Q: The target is the phosphocarrier protein HPr from a Poribacteria bacterium: MATSNVPLLHRLSFRSGSEVMVEKTVTVQNVSGLDMQTAAMIAENSGRFQADIYLQQGSMRANAKSVMGVMMLAARRGSELTIIANGEDEEIAMVRMESLLTEAFEVEVTSP

The starting antibody Fv, numbered sequentially along each chain, is: VH: EVQLQESGPSLVKPSQTLSLTCSVTGDSVTSNSNSWIRKFPGNKLEYMGYINSFGFTYYHPSLKSRISITRDTSKNQYYLQLNSVTTEDTATYYCARDAGEYWGQGTSVTVSS VL: DIVLTQSPATLSVTPGDSVSLSCRASQSLNLFLHWYQQKSHESPRLLIKYTNIKVSGIPSRFSGSGSGTDFTLSINSVETEDFGMYFCQQDFSTPQTFGGGTKLEIK

Here is the predicted structure of the unmutated complex.
Amino acid sequence: MATSNVPLLHRLSFRSGSEVMVEKTVTVQNVSGLDMQTAAMIAENSGRFQADIYLQQGSMRANAKSVMGVMMLAARRGSELTIIANGEDEEIAMVRMESLLTEAFEVEVTSP
Amino acid sequence: EVQLQESGPSLVKPSQTLSLTCSVTGDSVTSNSNSWIRKFPGNKLEYMGYINSFGFTYYHPSLKSRISITRDTSKNQYYLQLNSVTTEDTATYYCARDAGEYWGQGTSVTVSS
Amino acid sequence: DIVLTQSPATLSVTPGDSVSLSCRASQSLNLFLHWYQQKSHESPRLLIKYTNIKVSGIPSRFSGSGSGTDFTLSINSVETEDFGMYFCQQDFSTPQTFGGGTKLEIK
């Protein structure tokens, strides 16, 4: 018997009428924060989803599909970001975005 | 409605450059990610790389020194260039988009003297 | 690179049988495992994305399950048009990789 094999979202949204949305706050774990390489990786991964995806830090909200938008957040390791996803594949998008920001699944560039 | 069509040579000599074109109809080449995938003799598939809707590219590490994926938005096409080919690059080459939801017919490429 | 191991390599069945095709990953993929079908002389066709989400137009007899490192494609009551190759593919970690495939053939 499988228990839960999918990470749970902090906040579940129900479709009421025509809208569904999910959001989750995470702490950036990437050593370099949201530099150009990381921002490009986030934008390219976000672009694979139908959902609109935003990253919010305080009052600043960036389109996760925009390299420049993500970079303008200037988020550093330890910053809290809220991920917001809205669309047909919003839950899968949330799982991917959380992984990109909090898990060390990528090889970091340690050599300048 | 969305269609992908590969075109290019079917025979390339070792050490030359393989150049393939994917023509996209029914949607813009910039509205989604566009990838190249090849299938070797023996049914082994390899994801070669992609160019996303923003123009950023990703390449398989084993190919990174000799692969280039580009696009031309005015022709609604994207391209594969693979330099310094060997007989081990003999494969059927596919263009694909939207994370594999659309594929071209595939084009067979043989690398031989 | 993440290695995907598909089993069995060949599965011989009679139309009407129900079958399960296995894909095992060398490390956790979370949900990022996809299934393709490729018939002779055709391009690959995406059946299931993200473990268990059926692509529009795919028959209800196909379903996906699993998580982490163990994934299954199930076909309830195989039909004659289902014979061909089945590949799993992961995009959790770069480089994206495919399994070696399972050939579904008529007994």
């Amino acid at each position: 018997m499988a228990t839960s094999n999918v990470p749970l979202l902090h906040r579940l949204s129900f479709r009421s009428g025509s809208e569904v949305m999910v959001e989750k706050t995470v702490t950036v774990q990437n050593v370099s924060g949201l530099d150009m390489q990381t921002a490009a990786m986030i934008a390219e991964n976000s672009g694979r989803f139908q959902a609109d995806i935003y990253l919010q830090q305080g009052s600043m909200r960036a389109n996760a599909k925009s390299v420049m938008g993500v970079m303008m957040l200037a988020a550093r390791r330890g910053s809290e970001l809220t991920i917001i996803a809205n669309g047909e594949d919003e839950e899968i998008a949330m799982v991917r975005m959380e992984s990109l920001l909090t898990e060390a699944f990528e090889v970091e560039v340690t050599s300048p | 409605e969305v269609q992908l069509q590969e075109s290019g040579p079917s025979l390339v000599k070792p050490s030359q450059t393989l150049s393939l074109t994917c023509s996209v109809t029914g949607d813009s080449v910039t509205s989604n990610s566009n990838s190249w995938i090849r299938k070797f003799p023996g049914n082994k598939l390899e994801y070669m790389g992609y160019i996303n809707s923003f123009g950023f590219t990703y390449y398989h590490p084993s190919l990174k020194s000799r692969i280039s994926i580009t696009r031309d938005t005015s022709k609604n096409q994207y391209y594969l260039q693979l330099n310094s080919v060997t007989t081990e690059d003999t494969a059927t080459y596919y263009c694909a988009r939207d994370a594999g939801e659309y594929w071209g017919q595939g084009t067979s490429v043989t690398v031989s003297s | 690179d993440i290695v995907l191991t598909q089993s069995p390599a060949t599965l011989s069945v009679t139309p009407g049988d129900s079958v399960s095709l296995s894909c095992r990953a060398s490390q956790s993929l979370n949900l990022f495992l996809h299934w393709y079908q490729q018939k002779s002389h055709e391009s690959p066709r995406l059946l299931i994305k993200y473990t268990n989400i059926k692509v529009s137009g795919i028959p209800s007899r196909f379903s996906g399950s699993g998580s982490g490192t163990d994934f299954t494609l199930s076909i309830n009551s195989v039909e004659t048009e289902d014979f061909g190759m089945y590949f799993c593919q992961q995009d959790f970690s770069t480089p994206q990789t495919f399994g070696g495939g399972t050939k579904l053939e008529i007994k």

A: Every structure and binding effect here is computed rather than measured.

Q: The first mutant carries VH F56I and Y58Q with VL I53T. VH Phe56 rests on target Ala40, VH Tyr58 has no stable contact, and VL Ile53 grazes target Ile92. What happens?

A: Predicted binding is essentially unchanged. VH Ile56 still covers Ala40, VH Gln58 brushes target Glu108, and VL Thr53 loses contact. A smaller hydrophobic side chain seems sufficient against alanine. The start remains the working design. Throughout, residues without VH or VL are the target's.

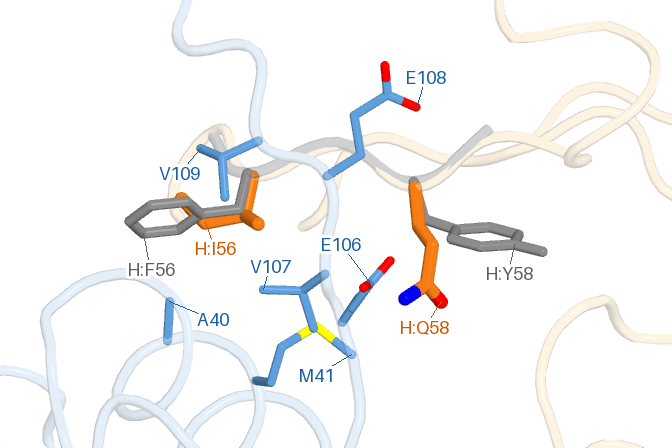
VH F56I and Y58Q near Ala40 and Glu108, with old side chains gray, new ones orange and target residues blue. Only one of the repeated predictions is pictured each time, with dashes for its possible hydrogen bonds; some don't hold up in repeat predictions, and the text doesn't count them.

Q: What about VL F32E, D91T and F92Y? VL Phe32 lies against helical Ile92, Val95 and Arg96. VL Asp91 makes a salt bridge and backbone hydrogen bond with Arg96, while VL Phe92 skims Arg96 and Ser99.

A: They are predicted to be very harmful, leaving no reliable pose. Putting charge on a hydrophobic patch and removing the salt bridge could both contribute.

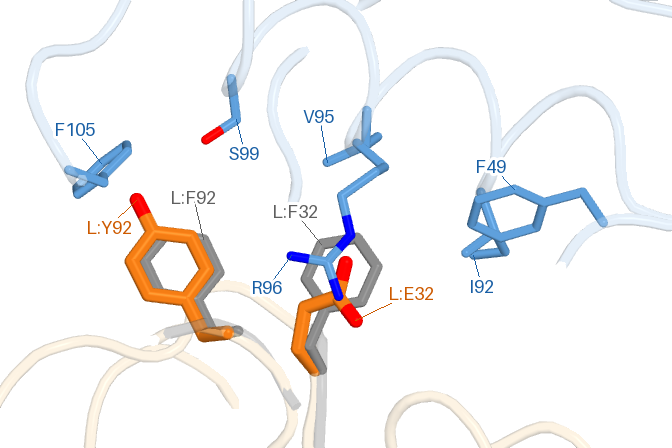
VL F32E and F92Y overlaid on the earlier pose near Ile92, Val95 and Arg96.

Q: Next come VH F54L with VL L31H and D91A. VH Phe54 sits on Ala43, VL Leu31 grazes Ile92, and VL Asp91 pairs with Arg96.

A: Predicted binding is sharply reduced, and the placement becomes uncertain. Alanine cannot balance arginine's charge, though the other edits may share the blame.

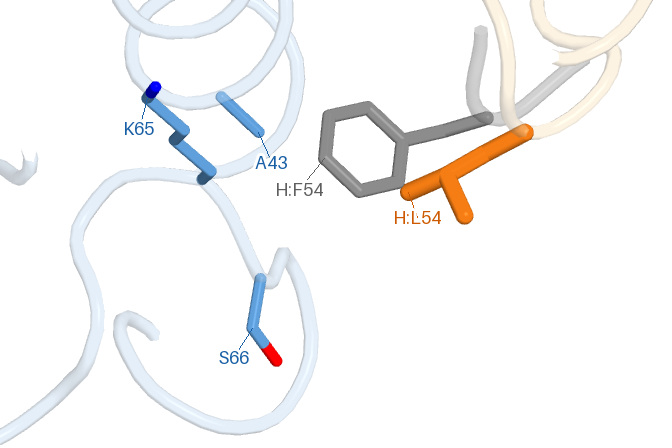
VH F54L overlaid on the earlier pose near Ala43 and Lys65.

Q: And VL L31N, Y50F and F92Y? VL Tyr50, in CDR-L2, covers Phe49 and Ile92; VL Leu31 and Phe92 touch only lightly.

A: This is expected to be a much weaker binder, with no dependable pose. The ring at VL 50 survives, so the earlier contacts offer no clear explanation.

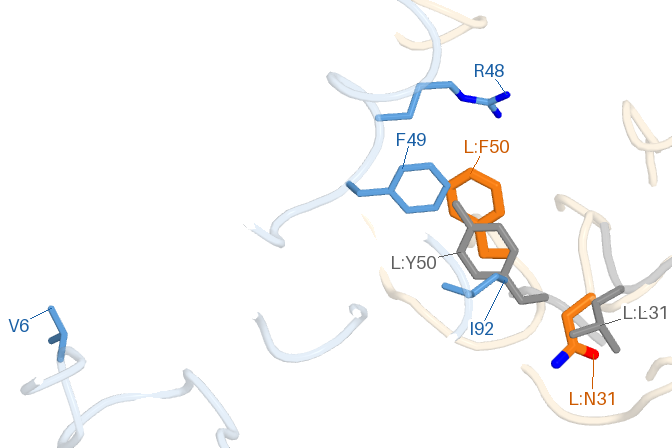
VL Y50F and L31N near Phe49 and Ile92.

Q: Suppose VL F92Y comes with VL L31V and VH F56L. The old residues lightly touch Arg96 and Ser99, graze Ile92, and cover Ala40, respectively.

A: The combination is predicted to be harmless but is not kept. VH Leu56 moves to Val109, VH Thr57 hydrogen-bonds to the Thr110 backbone, and VL Val31 loses contact. VL Tyr92 additionally brushes Glu103 and Phe105, so tyrosine seems tolerable there.

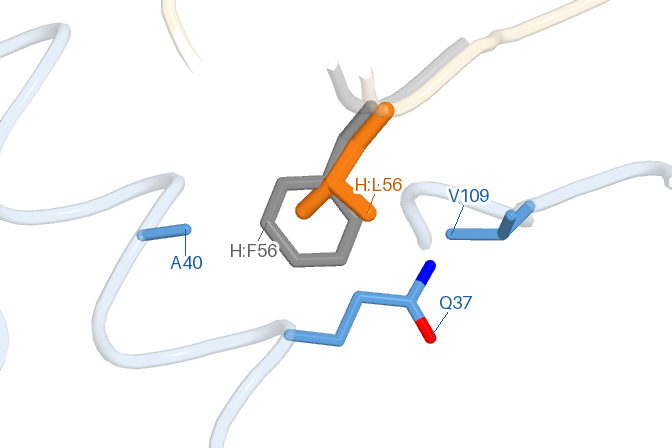
VH F56L near Ala40 and Val109.

Q: How do VH Y50K with VL N30M and D91Y fare? VH Tyr50 skims Glu44, VL Asn30 skims Val95, and VL Asp91 holds Arg96.

A: They are predicted to impair binding severely, and no pose is trustworthy. Any attraction between lysine and Glu44 apparently fails to offset the other changes, including the lost acid.

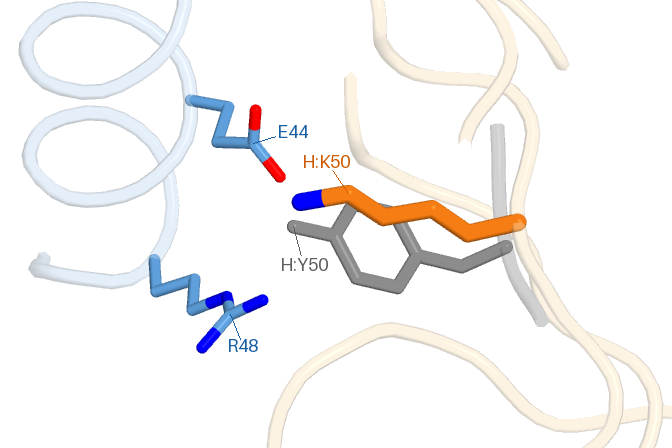
VH Y50K overlaid on the earlier pose near Glu44 and Arg48.

Q: Take VH N52F with VL Y50I, D91Y and F92I. VH Asn52 lies against Glu44, while the VL residues meet Phe49, Ile92, Arg96 and, faintly, Ser99.

A: Predicted binding is greatly reduced, without a settled pose. Phenylalanine may suit acidic Glu44 poorly, but VL also loses its salt bridge.

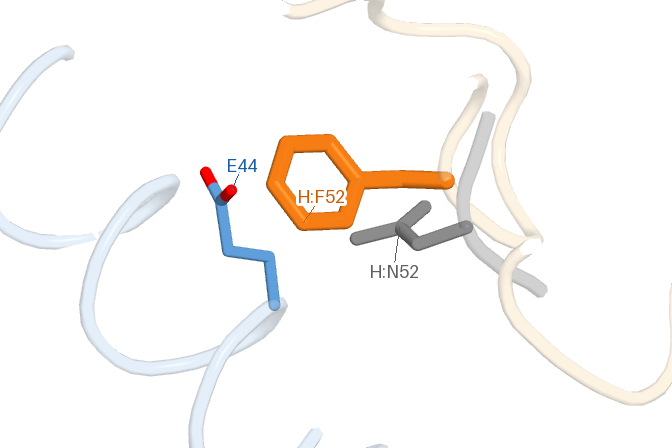
VH N52F overlaid on the earlier pose beside Glu44.

Q: What of VL L31Y, F32Y and D91Q? These positions face Ile92, Val95 and Arg96, with VL Leu31 making the least contact.

A: The mutant is expected to be a far weaker binder and cannot be placed reliably. Glutamine offers hydrogen bonds but no charge, and the tyrosines may crowd the helix.

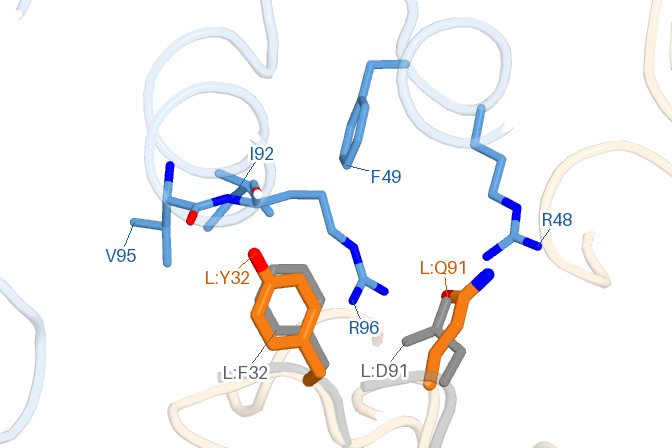
VL F32Y and D91Q overlaid on the earlier pose near Ile92 and Arg96.

Q: Now consider VH N52K and F54M with VL L31I and F32Y. The VH pair contacts Glu44 and Ala43; the VL pair faces the Ile92 helix.

A: These are predicted to be harmful, though less drastically, and the pose is again uncertain. VL Asp91 is retained, so that acid alone appears insufficient.

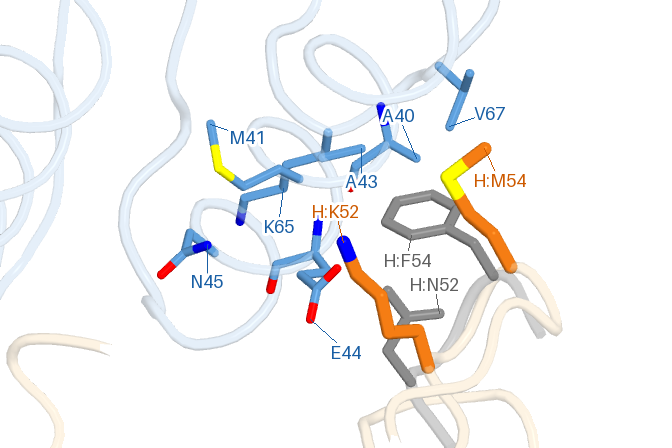
VH F54M and N52K overlaid on the earlier pose near Ala43 and Glu44.

Q: What about VH N32R and Y58F with VL Q96D? None of the old residues has a lasting target contact.

A: Predicted binding is greatly improved, in a different pose, and this becomes the working design. VL Asp96 in CDR-L3 forms a salt bridge with Arg48, VH Phe58 in CDR-H2 lies on helical Ala43 and Glu44, and VH Arg32 brushes Gln50. The charge pair and ring packing plausibly anchor the new arrangement, but their shares cannot be separated.

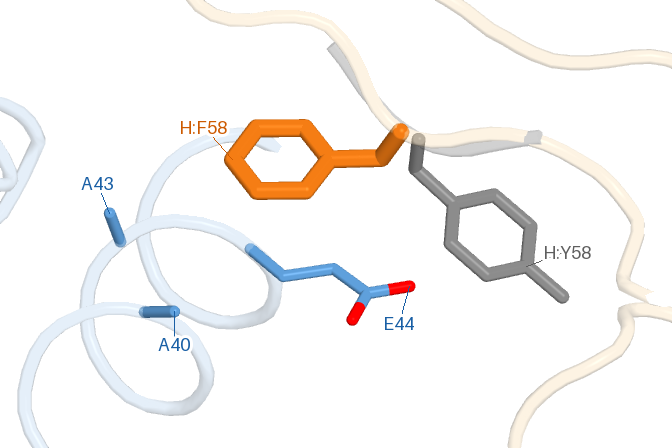
VH Y58F near Ala40, Ala43 and Glu44.

Q: From there, consider VH R32Y, S33V and S53Y with VL F92I. VH Arg32 brushes Gln50, VH Ser33 hydrogen-bonds to the Gly47 backbone, and VH Ser53 grazes Lys65. VL Phe92 lies along Arg96 with a backbone hydrogen bond.

A: They are predicted to be strongly harmful. The pose shifts: VH Tyr32 loses contact, VH Val33 meets Arg48, and VH Tyr53 skims Gly47 and Lys65. VL Ile92 keeps only the backbone bond, and VL Tyr50 leaves Phe49. Lost aromatic packing may outweigh the contacts gained, such as VL Phe32 on Val95.

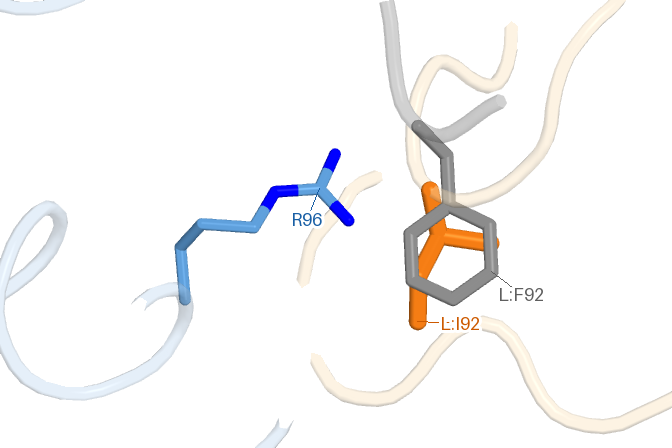
VL F92I beside Arg96.

Q: And VH S33G and D98N with VL F92Y and T94S? VH Ser33 bonds to Gly47, VH Asp98 has no stable contact, VL Phe92 holds Arg96, and VL Thr94 hydrogen-bonds to Glu44.

A: This set is predicted to be helpful and joins the working design. VL Tyr92 and Ser94 preserve their predecessors' contacts, probably because the ring and hydroxyl remain. VH Gly33 and Asn98 make no steady contact, but VH Arg32 now settles against Gln50. Glycine may give CDR-H1 room to adjust, though no edit is isolated.

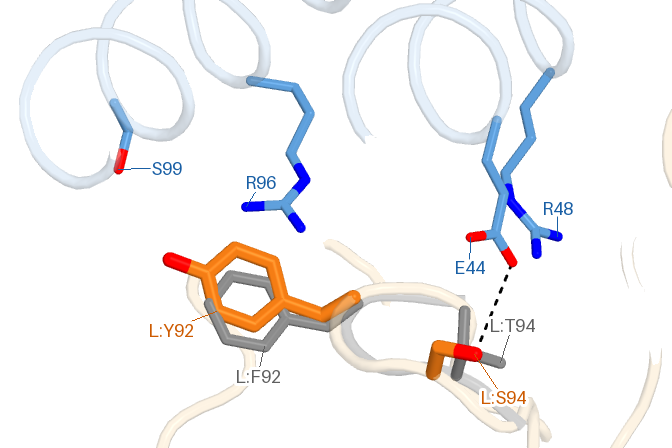
VL F92Y and T94S near Arg96 and Glu44.

Q: How about VH R32Y and F58Y with VL Y50D? VH Arg32 rests on Gln50, VH Phe58 on Ala43 and Glu44, and VL Tyr50 on Phe49 and Ile92.

A: Predicted binding is heavily reduced, with no credible pose. Aspartate is probably a poor partner for that hydrophobic patch, and both VH edits may add to the loss.

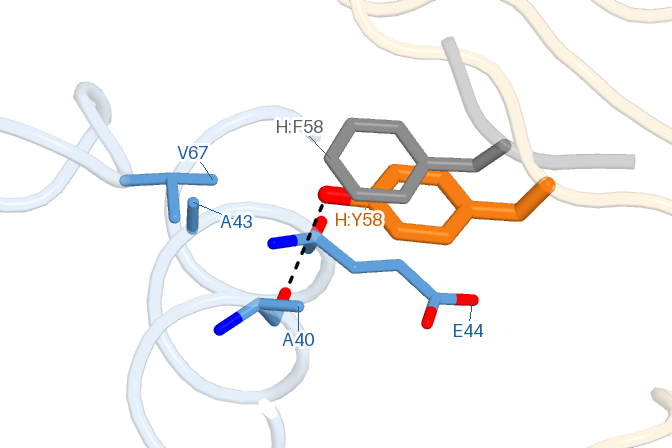
VH F58Y near Ala43 and Glu44.

Q: Next are VL L31F, F32V, D91G and S94I. VL Leu31 grazes Ile92, and VL Phe32 covers Phe49, Ile92 and Arg96. VL Asp91 now lies against Arg48, and VL Ser94 bonds to Glu44.

A: They are predicted to impair binding substantially. VL Phe31 reaches Val6, Val95 and Arg96, but VL Val32 retains only Arg96 and VL Gly91 makes just glancing contacts. VL Ile94 touches Glu44 without a hydrogen bond. The added ring apparently cannot repay these losses.

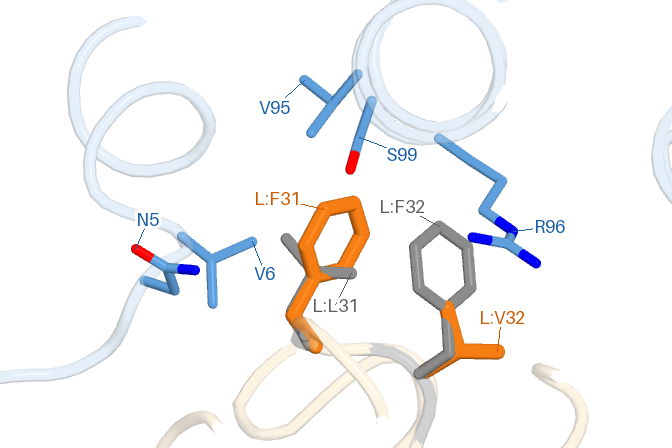
VL F32V and L31F near Val6, Val95 and Arg96.

Q: What do VH S53D, F54I and A99G do? VH Ser53 grazes Lys65, VH Phe54 covers Asn63, Lys65 and Ser66, and VH Ala99 has no stable contact.

A: Predicted binding is about unchanged, so the working design stays. VH Asp53 forms no salt bridge, VH Ile54 keeps Lys65 and Ser66, and VH Gly99 remains uninvolved. VH Arg32 and Asn98 gain hydrogen bonds to the Arg48 and Gly47 backbone, perhaps offsetting VL Tyr50 leaving Phe49.

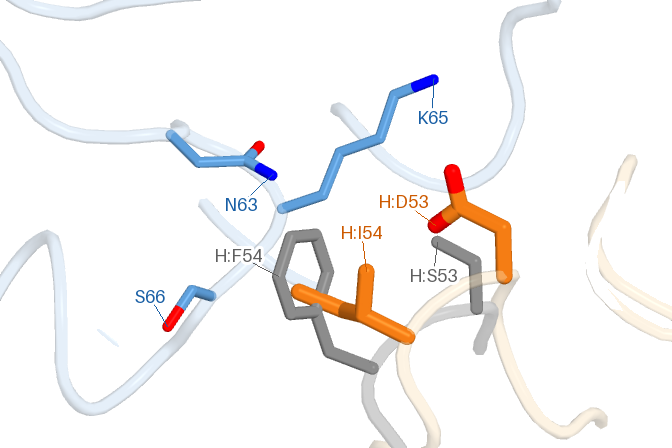
VH F54I and S53D near Asn63, Lys65 and Ser66.

Q: And VL N30V, Y50I and Y92K? VL Asn30 skims Val95, VL Tyr50 covers Phe49 and Ile92, and VL Tyr92 holds Arg96.

A: This is expected to be a much weaker binder, although VL Lys92 and Asp91 gain salt bridges to Glu103 and Arg48. VL Val30 loses contact, VL Ile50 keeps only Ile92, and VL Phe32 slips off Phe49 and Ile92. Extra charge pairs seem not to replace aromatic packing.

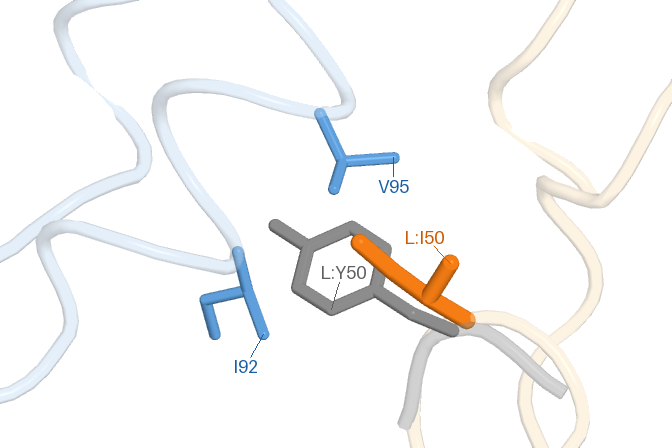
VL Y50I near Ile92 and Val95.

Q: Consider VH N34W, F56L and T57A with VL I53R. VH Phe56 sits on Ser66 and Val67, VL Ile53 grazes Ile92, and the others have no lasting contact.

A: They are predicted to be harmful. VH Leu56 keeps only Val67, VH Trp34 and Ala57 stay unengaged, and VL Arg53 meets Ile92. VL Tyr92 gains a hydrogen bond to Ser99, but VL Asp91 leaves Arg48. Leucine was tolerated in the starting design, so the ring may matter more in this pose, or tryptophan may disturb the antibody internally.

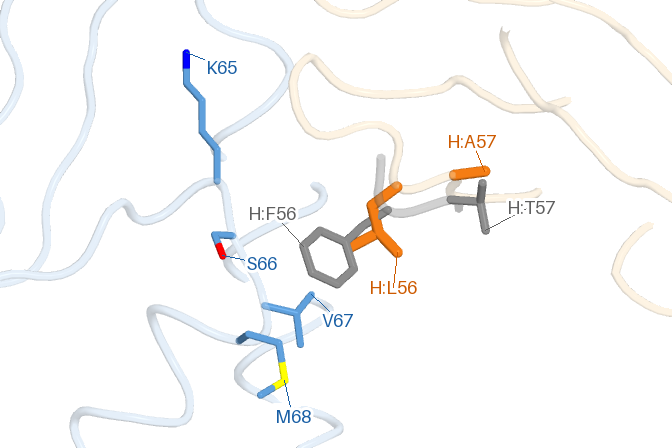
VH F56L and T57A near Ser66 and Val67.

Q: What about VH Y50N and F56S with VL F32Y and S94Y? VH Tyr50 hydrogen-bonds to Glu44's backbone, and VL Ser94 also bonds to Glu44. VH Phe56 covers Ser66 and Val67; VL Phe32 covers Phe49, Ile92 and Arg96.

A: Predicted binding is markedly reduced. Both Glu44 hydrogen bonds disappear, VH Ser56 only skims Val67, and VH Arg32 leaves Gln50. VL Tyr32 bonds to Arg96's backbone but abandons Phe49 and Ile92, probably a poor exchange.

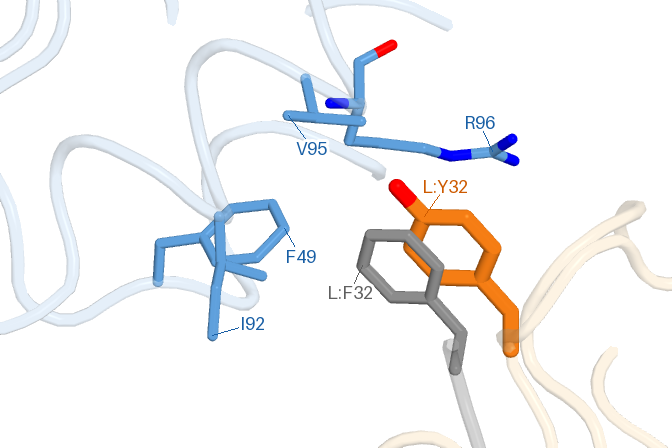
VL F32Y near Phe49, Ile92 and Arg96.

Q: Which design comes out best?

A: It carries VH N32R, S33G, Y58F and D98N with VL F92Y, T94S and Q96D. It has a confidently modelled interface and is expected to be a far stronger binder than the start: VH: EVQLQESGPSLVKPSQTLSLTCSVTGDSVTSRGNSWIRKFPGNKLEYMGYINSFGFTFYHPSLKSRISITRDTSKNQYYLQLNSVTTEDTATYYCARNAGEYWGQGTSVTVSS VL: DIVLTQSPATLSVTPGDSVSLSCRASQSLNLFLHWYQQKSHESPRLLIKYTNIKVSGIPSRFSGSGSGTDFTLSINSVETEDFGMYFCQQDYSSPDTFGGGTKLEIK

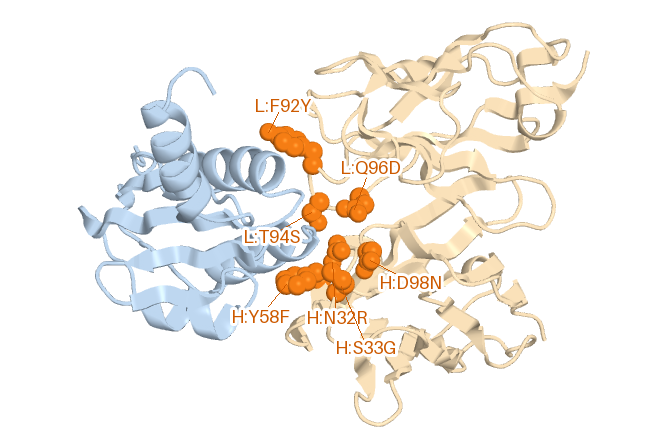
The final complex, with the target pale blue, the binder pale orange and changed side chains as orange spheres.

Q: What does this target want from a binder?

A: The predictions favor aromatic cover and well-placed polar partners. Phe49 and Ile92 suit VL Phe32 and Tyr50, while Arg96 suits a ring at VL 92. Arg48 takes an acid at VL 96, with VL Asp91 alongside. Glu44 favors hydrogen bonds from a small hydroxyl at VL 94 and from VH Tyr50.

VH Phe58 covers Ala43 and Glu44, VH Arg32 meets Gln50, and VH Asn52 bonds to the Lys65 backbone. The stretch from Lys65 to Val67 suits hydrophobic residues at VH 54 and 56, with isoleucine apparently acceptable at 54.

The predictions argue against replacing VL Phe32, Tyr50 or Asp91, even conservatively, and against trading ring packing for extra polar contacts. Because the edits always came in groups, each single-position preference remains an inference.